# Mutating a nanobody against a HicB-like antitoxin

The target is a HicB-like antitoxin domain-containing protein from Gammaproteobacteria: MPYPAHITTIDEENGQKAHRIEIGDFDNLHVTATTKEEAVHRASEVLLRTLAIAAQKGERVPSPGALPVNDPDYIMICPLNPGSTPL

The starting binder is a 118-residue nanobody: QVQLQESGGGLVQAGGSLRLSCAASGSIFSIFDMGWYRQAPGKEREFVAAISSRGSTNYADSVKGRFTISRDNAKNTVYLQMNSLKPEDTAVYYCAVLLDMGEPPVYWGQGTQVTVSS

In silico complex, binder last:
């Protein structure tokens, strides 16, 4: 089940850019990478791992929130195909 | 639940080698990042090496060039090859499951003792 996530570009002190993805339905689930593509891929991996651990412990996970309409800084993160080509 | 079982520890002379293995239970081992940590008597547990689900590796400076982490997803196993061992490497070595490289582990193994005699 995909989750909505927010993408932020962060300027580092050394002039490099970082891309942070946060999945707001979870407490403190975020990744940061030097490209958006890697950030998306790692976000999918961390989400899948988080869901798998919750399932193994028999713990509930939050339901996905609504994707904000017409906000280009929000995307859907899918846990089942990390780094795959989404359509 | 993910369960981790380390093996391969023992007593070895300085300059020698050991290979640690960590067998993980569970059908989804291949999706996790994995790591090795160690704890010497009277010291805090410290990072040794990690390997991502995609095979990228990271090492503590104290072990770079001597230790190699690897994984075999078909066997649900992660390895630590330890070469050129020093008495300072004496510790209990723990296998660990990571949510992300560079983050604290979420599961720990029981540990295996490595003792390096001079």
């Amino acid at each position: 089940m995909p989750y909505p996530a927010h993408i932020t570009t962060i300027d580092e002190e050394n002039g490099q850019k970082a891309h942070r993805i946060e999945i707001g339905d979870f407490d403190n689930l975020h990744v940061t990478a030097t490209t958006k593509e890697e950030a998306v891929h790692r976000a999918s991996e961390v989400l899948l791992r988080t869901l798998a651990i919750a399932a193994q412990k028999g713990e509930r996970v939050p339901s996905p929130g609504a994707l904000p309409v017409n906000d280009p800084d929000y995307i859907m993160i899918c846990p089942l195909n990390p780094g795959s080509t989404p359509l | 639940q993910v369960q981790l079982q380390e093996s391969g520890g023992g007593l070895v002379q300085a300059g020698g080698s050991l290979r640690l293995s960590c067998a993980a239970s569970g059908s989804i081992f291949s999706i996790f990042d994995m790591g090795w940590y160690r704890q010497a008597p009277g010291k805090e547990r410290e990072f040794v090496a990690a390997i991502s689900s995609r095979g990228s590796t990271n090492y503590a400076d104290s072990v770079k060039g001597r230790f190699t982490i690897s994984r075999d997803n078909a066997k649900n196993t992660v390895y630590l090859q330890m070469n050129s061992l020093k008495p300072e490497d004496t510790a209990v070595y723990y296998c660990a499951v990571l949510l992300d490289m560079g983050e604290p582990p979420v599961y720990w193994g029981q540990g295996t003792q490595v003792t390096v005699s001079s």

The site is mostly helical, spanning target Glu38 to Lys57. It mixes charged side chains (Glu38, Arg42, Glu45, Arg49) with hydrophobic ones (Val46, Leu48, Ile53), and takes in a strand at Leu29 to Val31.

In the starting binder, Ile31, Phe32 and Asp33 of CDR1 gather around target Arg49. Ser53 and Arg54 of CDR2 face target Glu45, while CDR3 reaches target Arg42, Val46, Arg49 and Ile53. Numbering is sequential along each chain and follows no antibody scheme.

Every structure here is modelled, and every binding outcome is a prediction from those models rather than a measurement. Each variant is made from, and compared with, the best design so far, which I call the template.

## I31V+S53D

Introducing I31V+S53D sharply decreases predicted affinity. In the template, binder Ile31 rests against target Leu48 and Arg49, and binder Ser53 hydrogen-bonds to target Glu45 and Arg49. The variant has no reliable pose. Valine offers less packing surface and aspartate could repel Glu45, so either may be responsible.

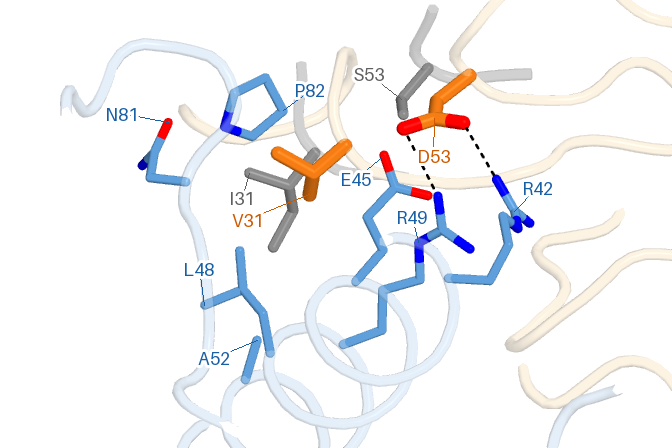
I31V+S53D near target Glu45, Leu48 and Arg49, with old side chains gray, new ones orange and target residues blue. In every panel, a dashed line is a polar contact in that particular model; the text counts only contacts that most of the models share.

## F32W+R54K

There is reason to expect that F32W+R54K makes binding much weaker. Binder Phe32 lies against target Arg49 and Ile53. Binder Arg54 forms salt bridges with target Glu38 and Glu45, and both packs against and hydrogen-bonds to His41. The variant cannot be placed with confidence. Lysine keeps the charge but lacks arginine's branched hydrogen-bonding head, and tryptophan may be too bulky.

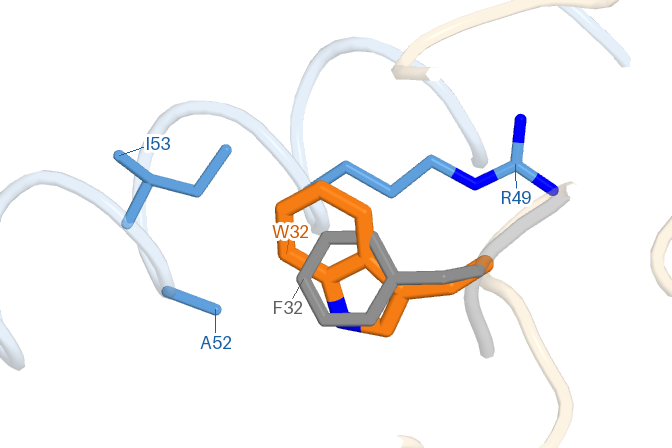
F32W overlaid on the template's pose, beside target Arg49, Ala52 and Ile53.

## D33S

If the binder is given D33S, it is predicted to bind far worse. Binder Asp33 forms a salt bridge with target Arg49, and with serine no convincing pose emerges. Since this is a single mutation, it suggests that a small, neutral hydroxyl cannot replace the carboxylate.

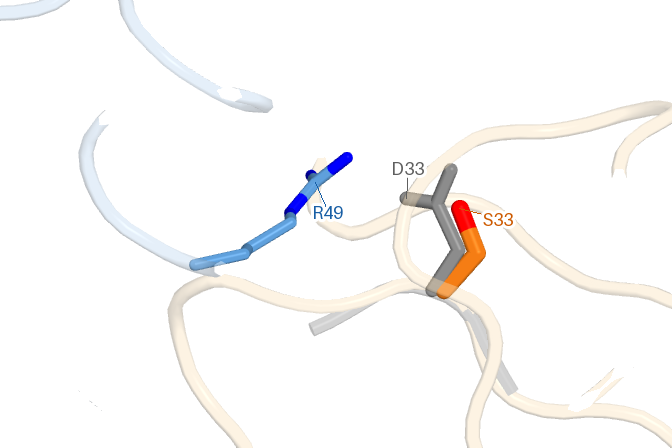
D33S overlaid on the template's pose, beside target Arg49.

## S52D+R54G

With S52D+R54G, the binder is expected to bind much less avidly. Binder Ser52 has no steady target contact, whereas glycine at 54 deletes the side chain that engages target Glu38, His41 and Glu45. That deletion is the obvious suspect, but the pose is uncertain, and adding an acid to a loop facing glutamates could also hurt.

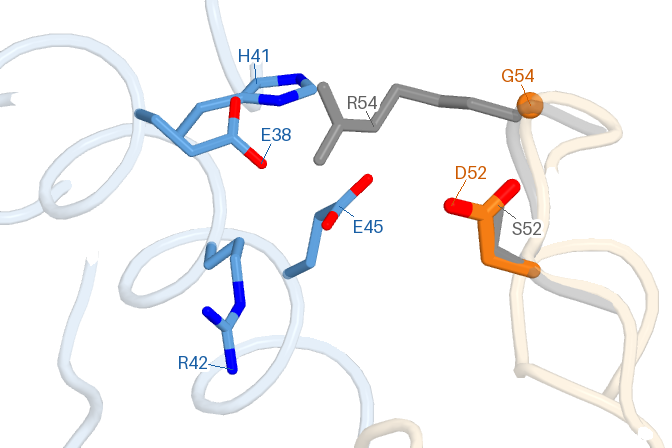
S52D+R54G overlaid on the template's pose, near target Glu38, His41 and Glu45.

## D33Q+V106A

Introducing D33Q+V106A greatly lowers computed affinity. Glutamine removes the charge paired with target Arg49, while alanine trims a CDR3 side chain that covers target Ile53. No dependable pose remains, and the two effects cannot be separated.

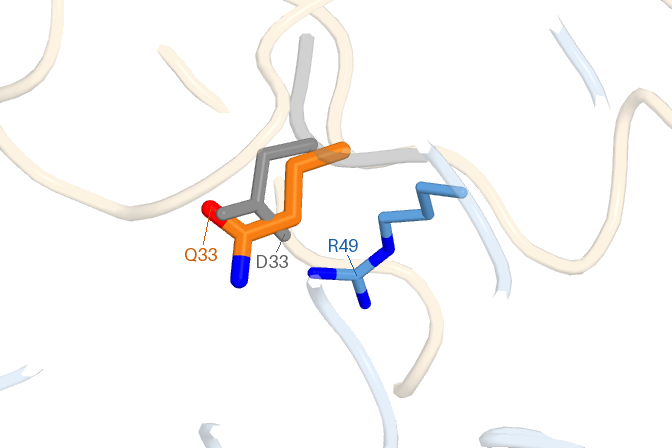
D33Q beside target Arg49.

## D100E+E103S

We can expect D100E+E103S to weaken binding. In CDR3, Asp100 forms a salt bridge with target Arg42 and touches Val46. The longer glutamate keeps only the Val46 contact. Binder position 103 has no steady partner before or after. The lost bridge is the visible difference, though this pair cannot establish it as the cause.

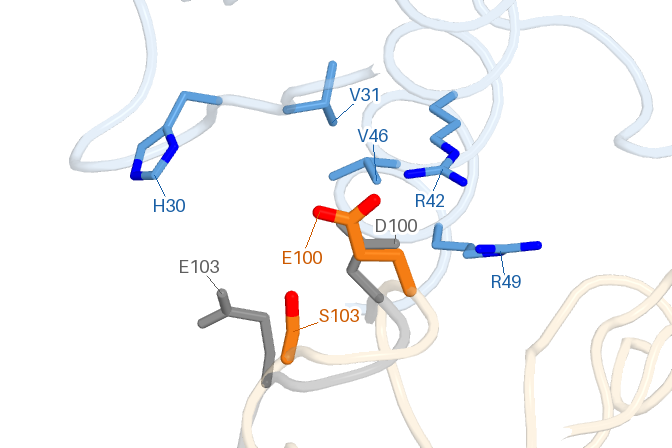
D100E+E103S near target His30, Arg42 and Val46.

## I31E+D100Q

Given I31E+D100Q, the binder is predicted to bind worse. Glutamate puts a charge where binder Ile31 meets hydrophobic target Leu48, and glutamine neutralizes the partner of target Arg42. Partly burying a charge could be costly, but there is no trustworthy pose to check this against.

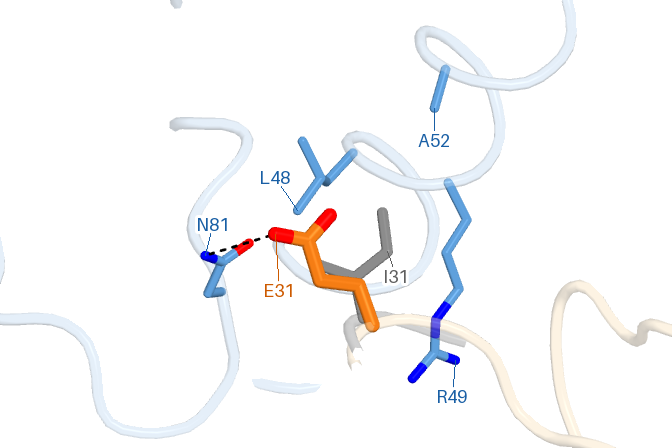
I31E near target Leu48, Arg49 and Ala52.

## D33E+Y107N

With D33E+Y107N, the modelled binder may well bind less avidly. Binder Glu33 keeps the salt bridge to target Arg49 and also packs against it, but brings its charge close to target Glu45. Binder Asn107 loses the tyrosine's contact with target Ile53. Repulsion, lost packing or both could explain the decline.

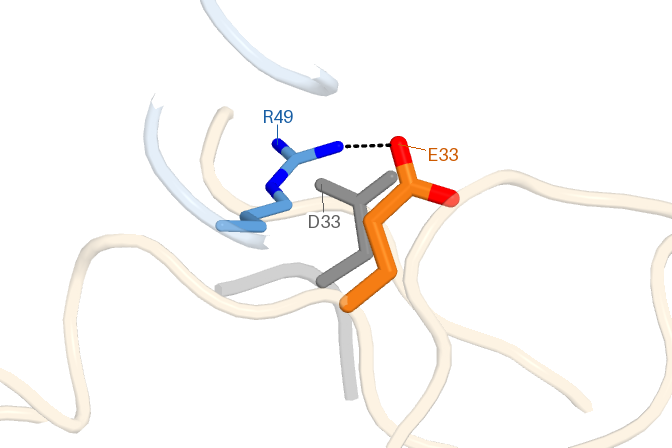
D33E beside target Arg49.

## D33V

Introducing D33V cuts predicted affinity steeply. Valine is close to aspartate in size but cannot form a salt bridge with target Arg49, and the binder finds no clear pose. Together with the serine result, this points to a need for negative charge here.

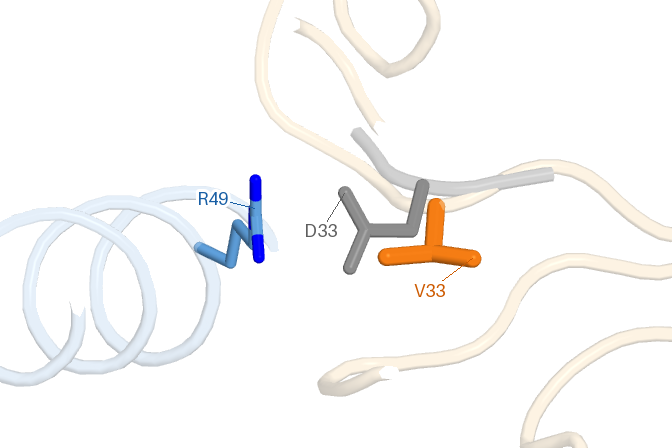
D33V overlaid on the template's pose, beside target Arg49.

## F32Q+S53L

There is reason to expect much weaker binding from F32Q+S53L. Glutamine removes the aromatic ring lying against target Arg49 and Ile53, and leucine removes the hydroxyl bonded to target Glu45 and Arg49. The binder's placement becomes uncertain, and either loss could contribute.

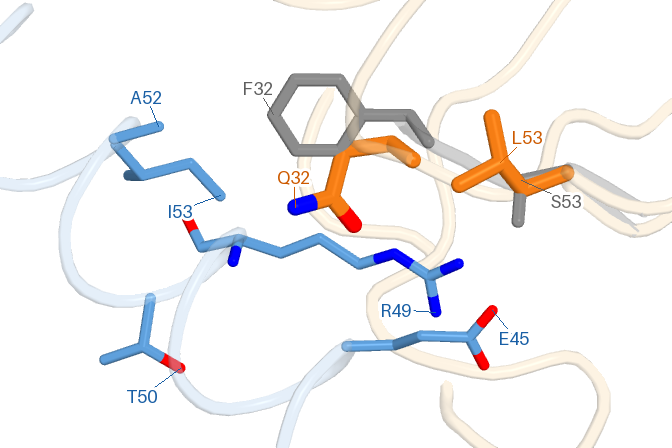
F32Q+S53L overlaid on the template's pose, near target Glu45, Arg49 and Ile53.

## S53H

If the binder is given S53H, it is predicted to bind far worse. Histidine can form hydrogen bonds, but its ring probably does not fit where serine reaches target Glu45 and Arg49. That remains an inference, since the variant yields no reliable complex.

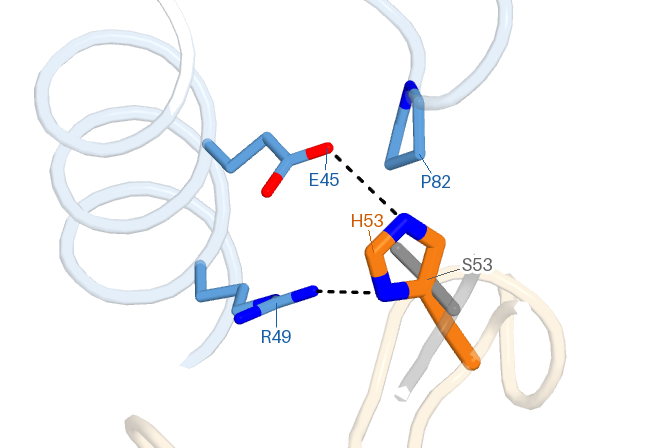
S53H near target Glu45, Arg49 and Pro82.

## D33G+D100N

With D33G+D100N, the binder is expected to bind much less avidly. The charges that pair with target Arg49 and Arg42 both disappear, and so does any well-defined pose. The earlier single mutations at binder position 33 suggest that losing Asp33 could be enough.

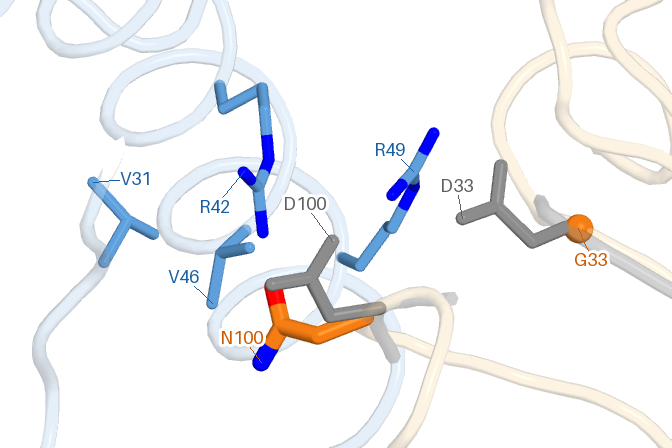
D33G+D100N overlaid on the template's pose, near target Arg42, Val46 and Arg49.

## D100T

Introducing D100T leaves predicted affinity about the same. Threonine gives up the salt bridge to target Arg42 and only grazes Val46 and Arg49. Elsewhere, binder Ile28 gains contact with target Gln56, and binder Arg54 comes near the like-charged target Arg42. The bridge therefore looks dispensable, or at least easy to compensate for. The starting design remains the template.

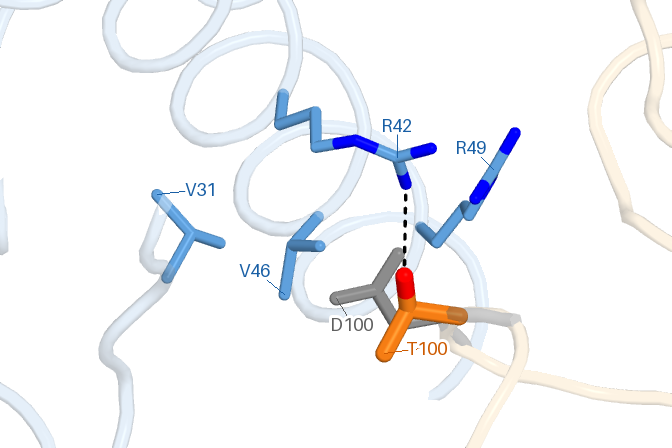
D100T near target Val31, Arg42, Val46 and Arg49.

## E103L

There is reason to expect that E103L makes binding stronger. Glu103 in CDR3 has no steady partner, whereas leucine packs against target His30 on the strand. This added nonpolar contact plausibly outweighs two packing contacts lost elsewhere, binder Ile31 with target Arg49 and binder Asp100 with target Val46. E103L is carried forward in the template.

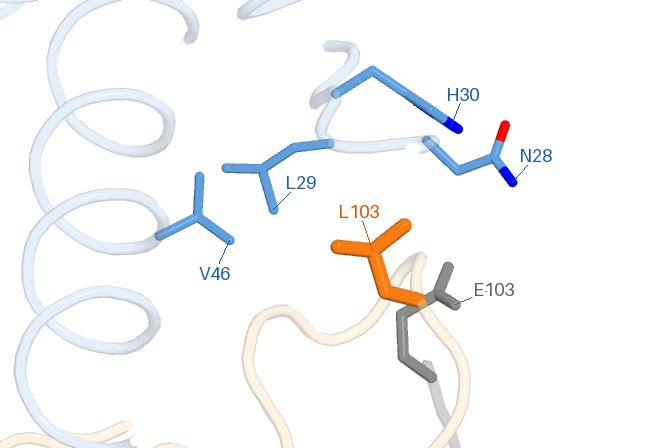
E103L near target Asn28, Leu29, His30 and Val46.

## F32Y

Given F32Y, the binder is predicted to bind worse. Tyrosine lies against target Arg49 and Ile53 just as phenylalanine does, and binder Asp100 regains target Val46. These contacts do not explain the decline, although the extra hydroxyl may be costly to bury.

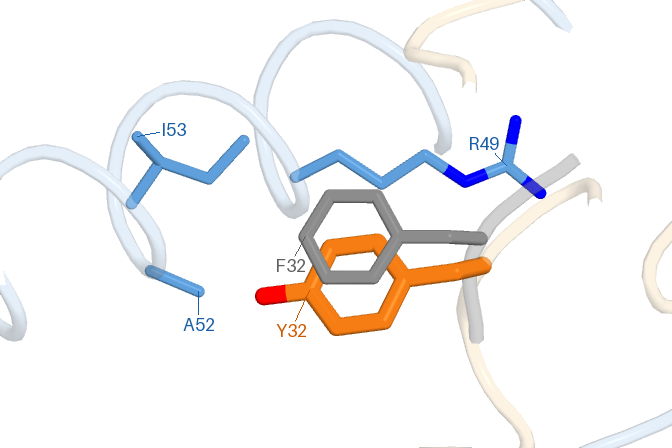
F32Y beside target Arg49, Ala52 and Ile53.

## L99W

With L99W, the modelled binder may well bind far less avidly. Leu99 in CDR3 packs against target Arg49 and makes a backbone hydrogen bond to it. Tryptophan leaves the pose unresolved, perhaps because its bulk pushes that backbone out of reach.

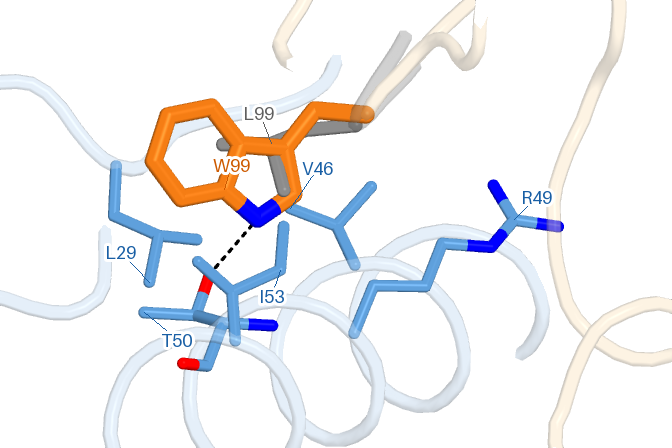
L99W near target Leu29, Val46, Arg49 and Ile53.

## L98Q

Introducing L98Q decreases computed affinity. Both leucine and glutamine only brush target Arg49, so direct contacts offer no explanation. Binder Leu98 might instead help hold CDR3 in shape.

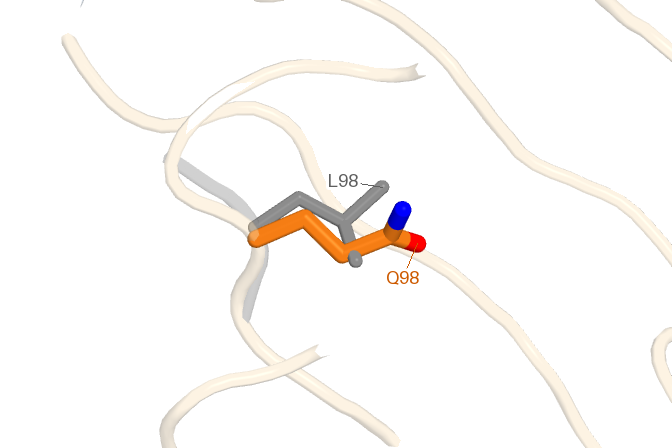
L98Q, with no target residue close enough to be drawn.

## S27Y+M101I

We can expect S27Y+M101I to strengthen binding. Neither original binder residue has a steady target contact. Now Tyr27 in CDR1 lightly touches target Gln56, Ile101 in CDR3 grazes target Arg42, and binder Gly26 gains a backbone hydrogen bond to Gln56. The benefit may come from how the loops settle, and neither mutation can be credited alone. Both join E103L in the template.

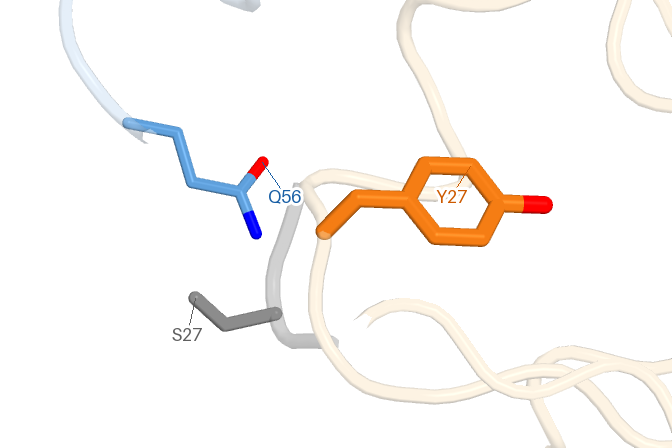
S27Y beside target Gln56, with the previous binder overlaid on the new pose.

## F32W+L99V

If the binder is given F32W+L99V, it is predicted to bind far worse. Binder Trp32 still meets target Arg49 and Ile53 and adds Leu87. Binder Val99 keeps the backbone hydrogen bond to Arg49 but shifts its packing to target Val46.

Farther away, binder Gly26 loses its bond to target Gln56, binder Leu103 leaves target His30, and binder Tyr107 trades packing against Ile53 for a hydrogen bond to Gln56. Reshaping the center seems to unsettle the edges, and the template stays as it is.

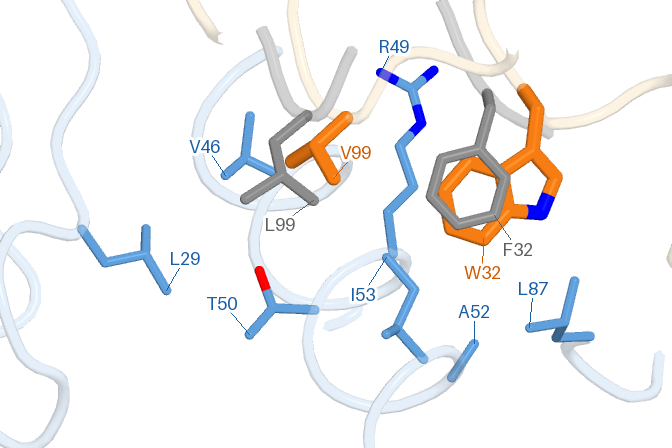
F32W+L99V near target Val46, Arg49, Ile53 and Leu87.

## S27Y+M101I+E103L and what the target wants

The best design overall carries S27Y+M101I+E103L: QVQLQESGGGLVQAGGSLRLSCAASGYIFSIFDMGWYRQAPGKEREFVAAISSRGSTNYADSVKGRFTISRDNAKNTVYLQMNSLKPEDTAVYYCAVLLDIGLPPVYWGQGTQVTVSS

It is predicted to bind far better than the starting nanobody, although confidence in its modelled interface is only moderate.

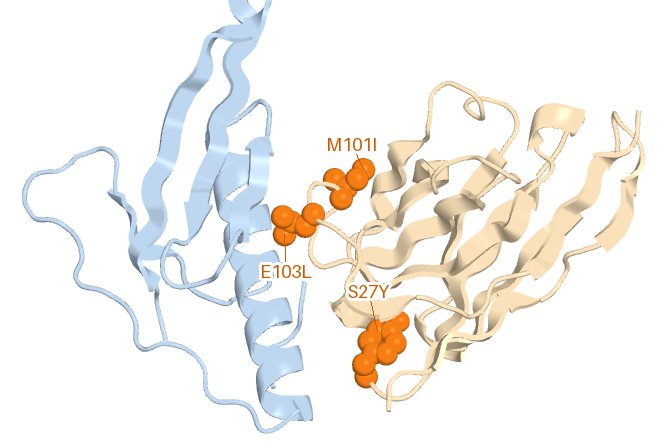
The final complex, with the target pale blue, the binder pale orange and the S27Y+M101I+E103L side chains as orange spheres.

The predictions favor a binder built around target Arg49. Binder Asp33 supplies the salt bridge, Ser53 a hydrogen bond from a small side chain, and Ile31 and Leu99 backbone hydrogen bonds alongside aliphatic packing. Binder Phe32 lays a plain aromatic ring across Arg49 and target Ile53, which binder Val106 and Tyr107 also cover. Binder Arg54 complements target Glu38, His41 and Glu45. The case for positions 31, 54, 106 and 107 is less direct, since they are only mutated in pairs.

The predicted gains come from positions with no steady contact at the start: a hydrophobic leucine at 103 against target His30, and Tyr27 together with Ile101. Position 100 tolerates threonine despite losing its salt bridge.

The predictions argue against neutralizing position 33, putting bulky rings at 53 or 99, replacing Phe32 even with tyrosine, or swapping Leu98 for polar glutamine. They favor keeping the close fit around Arg49 and adding contacts at its edges.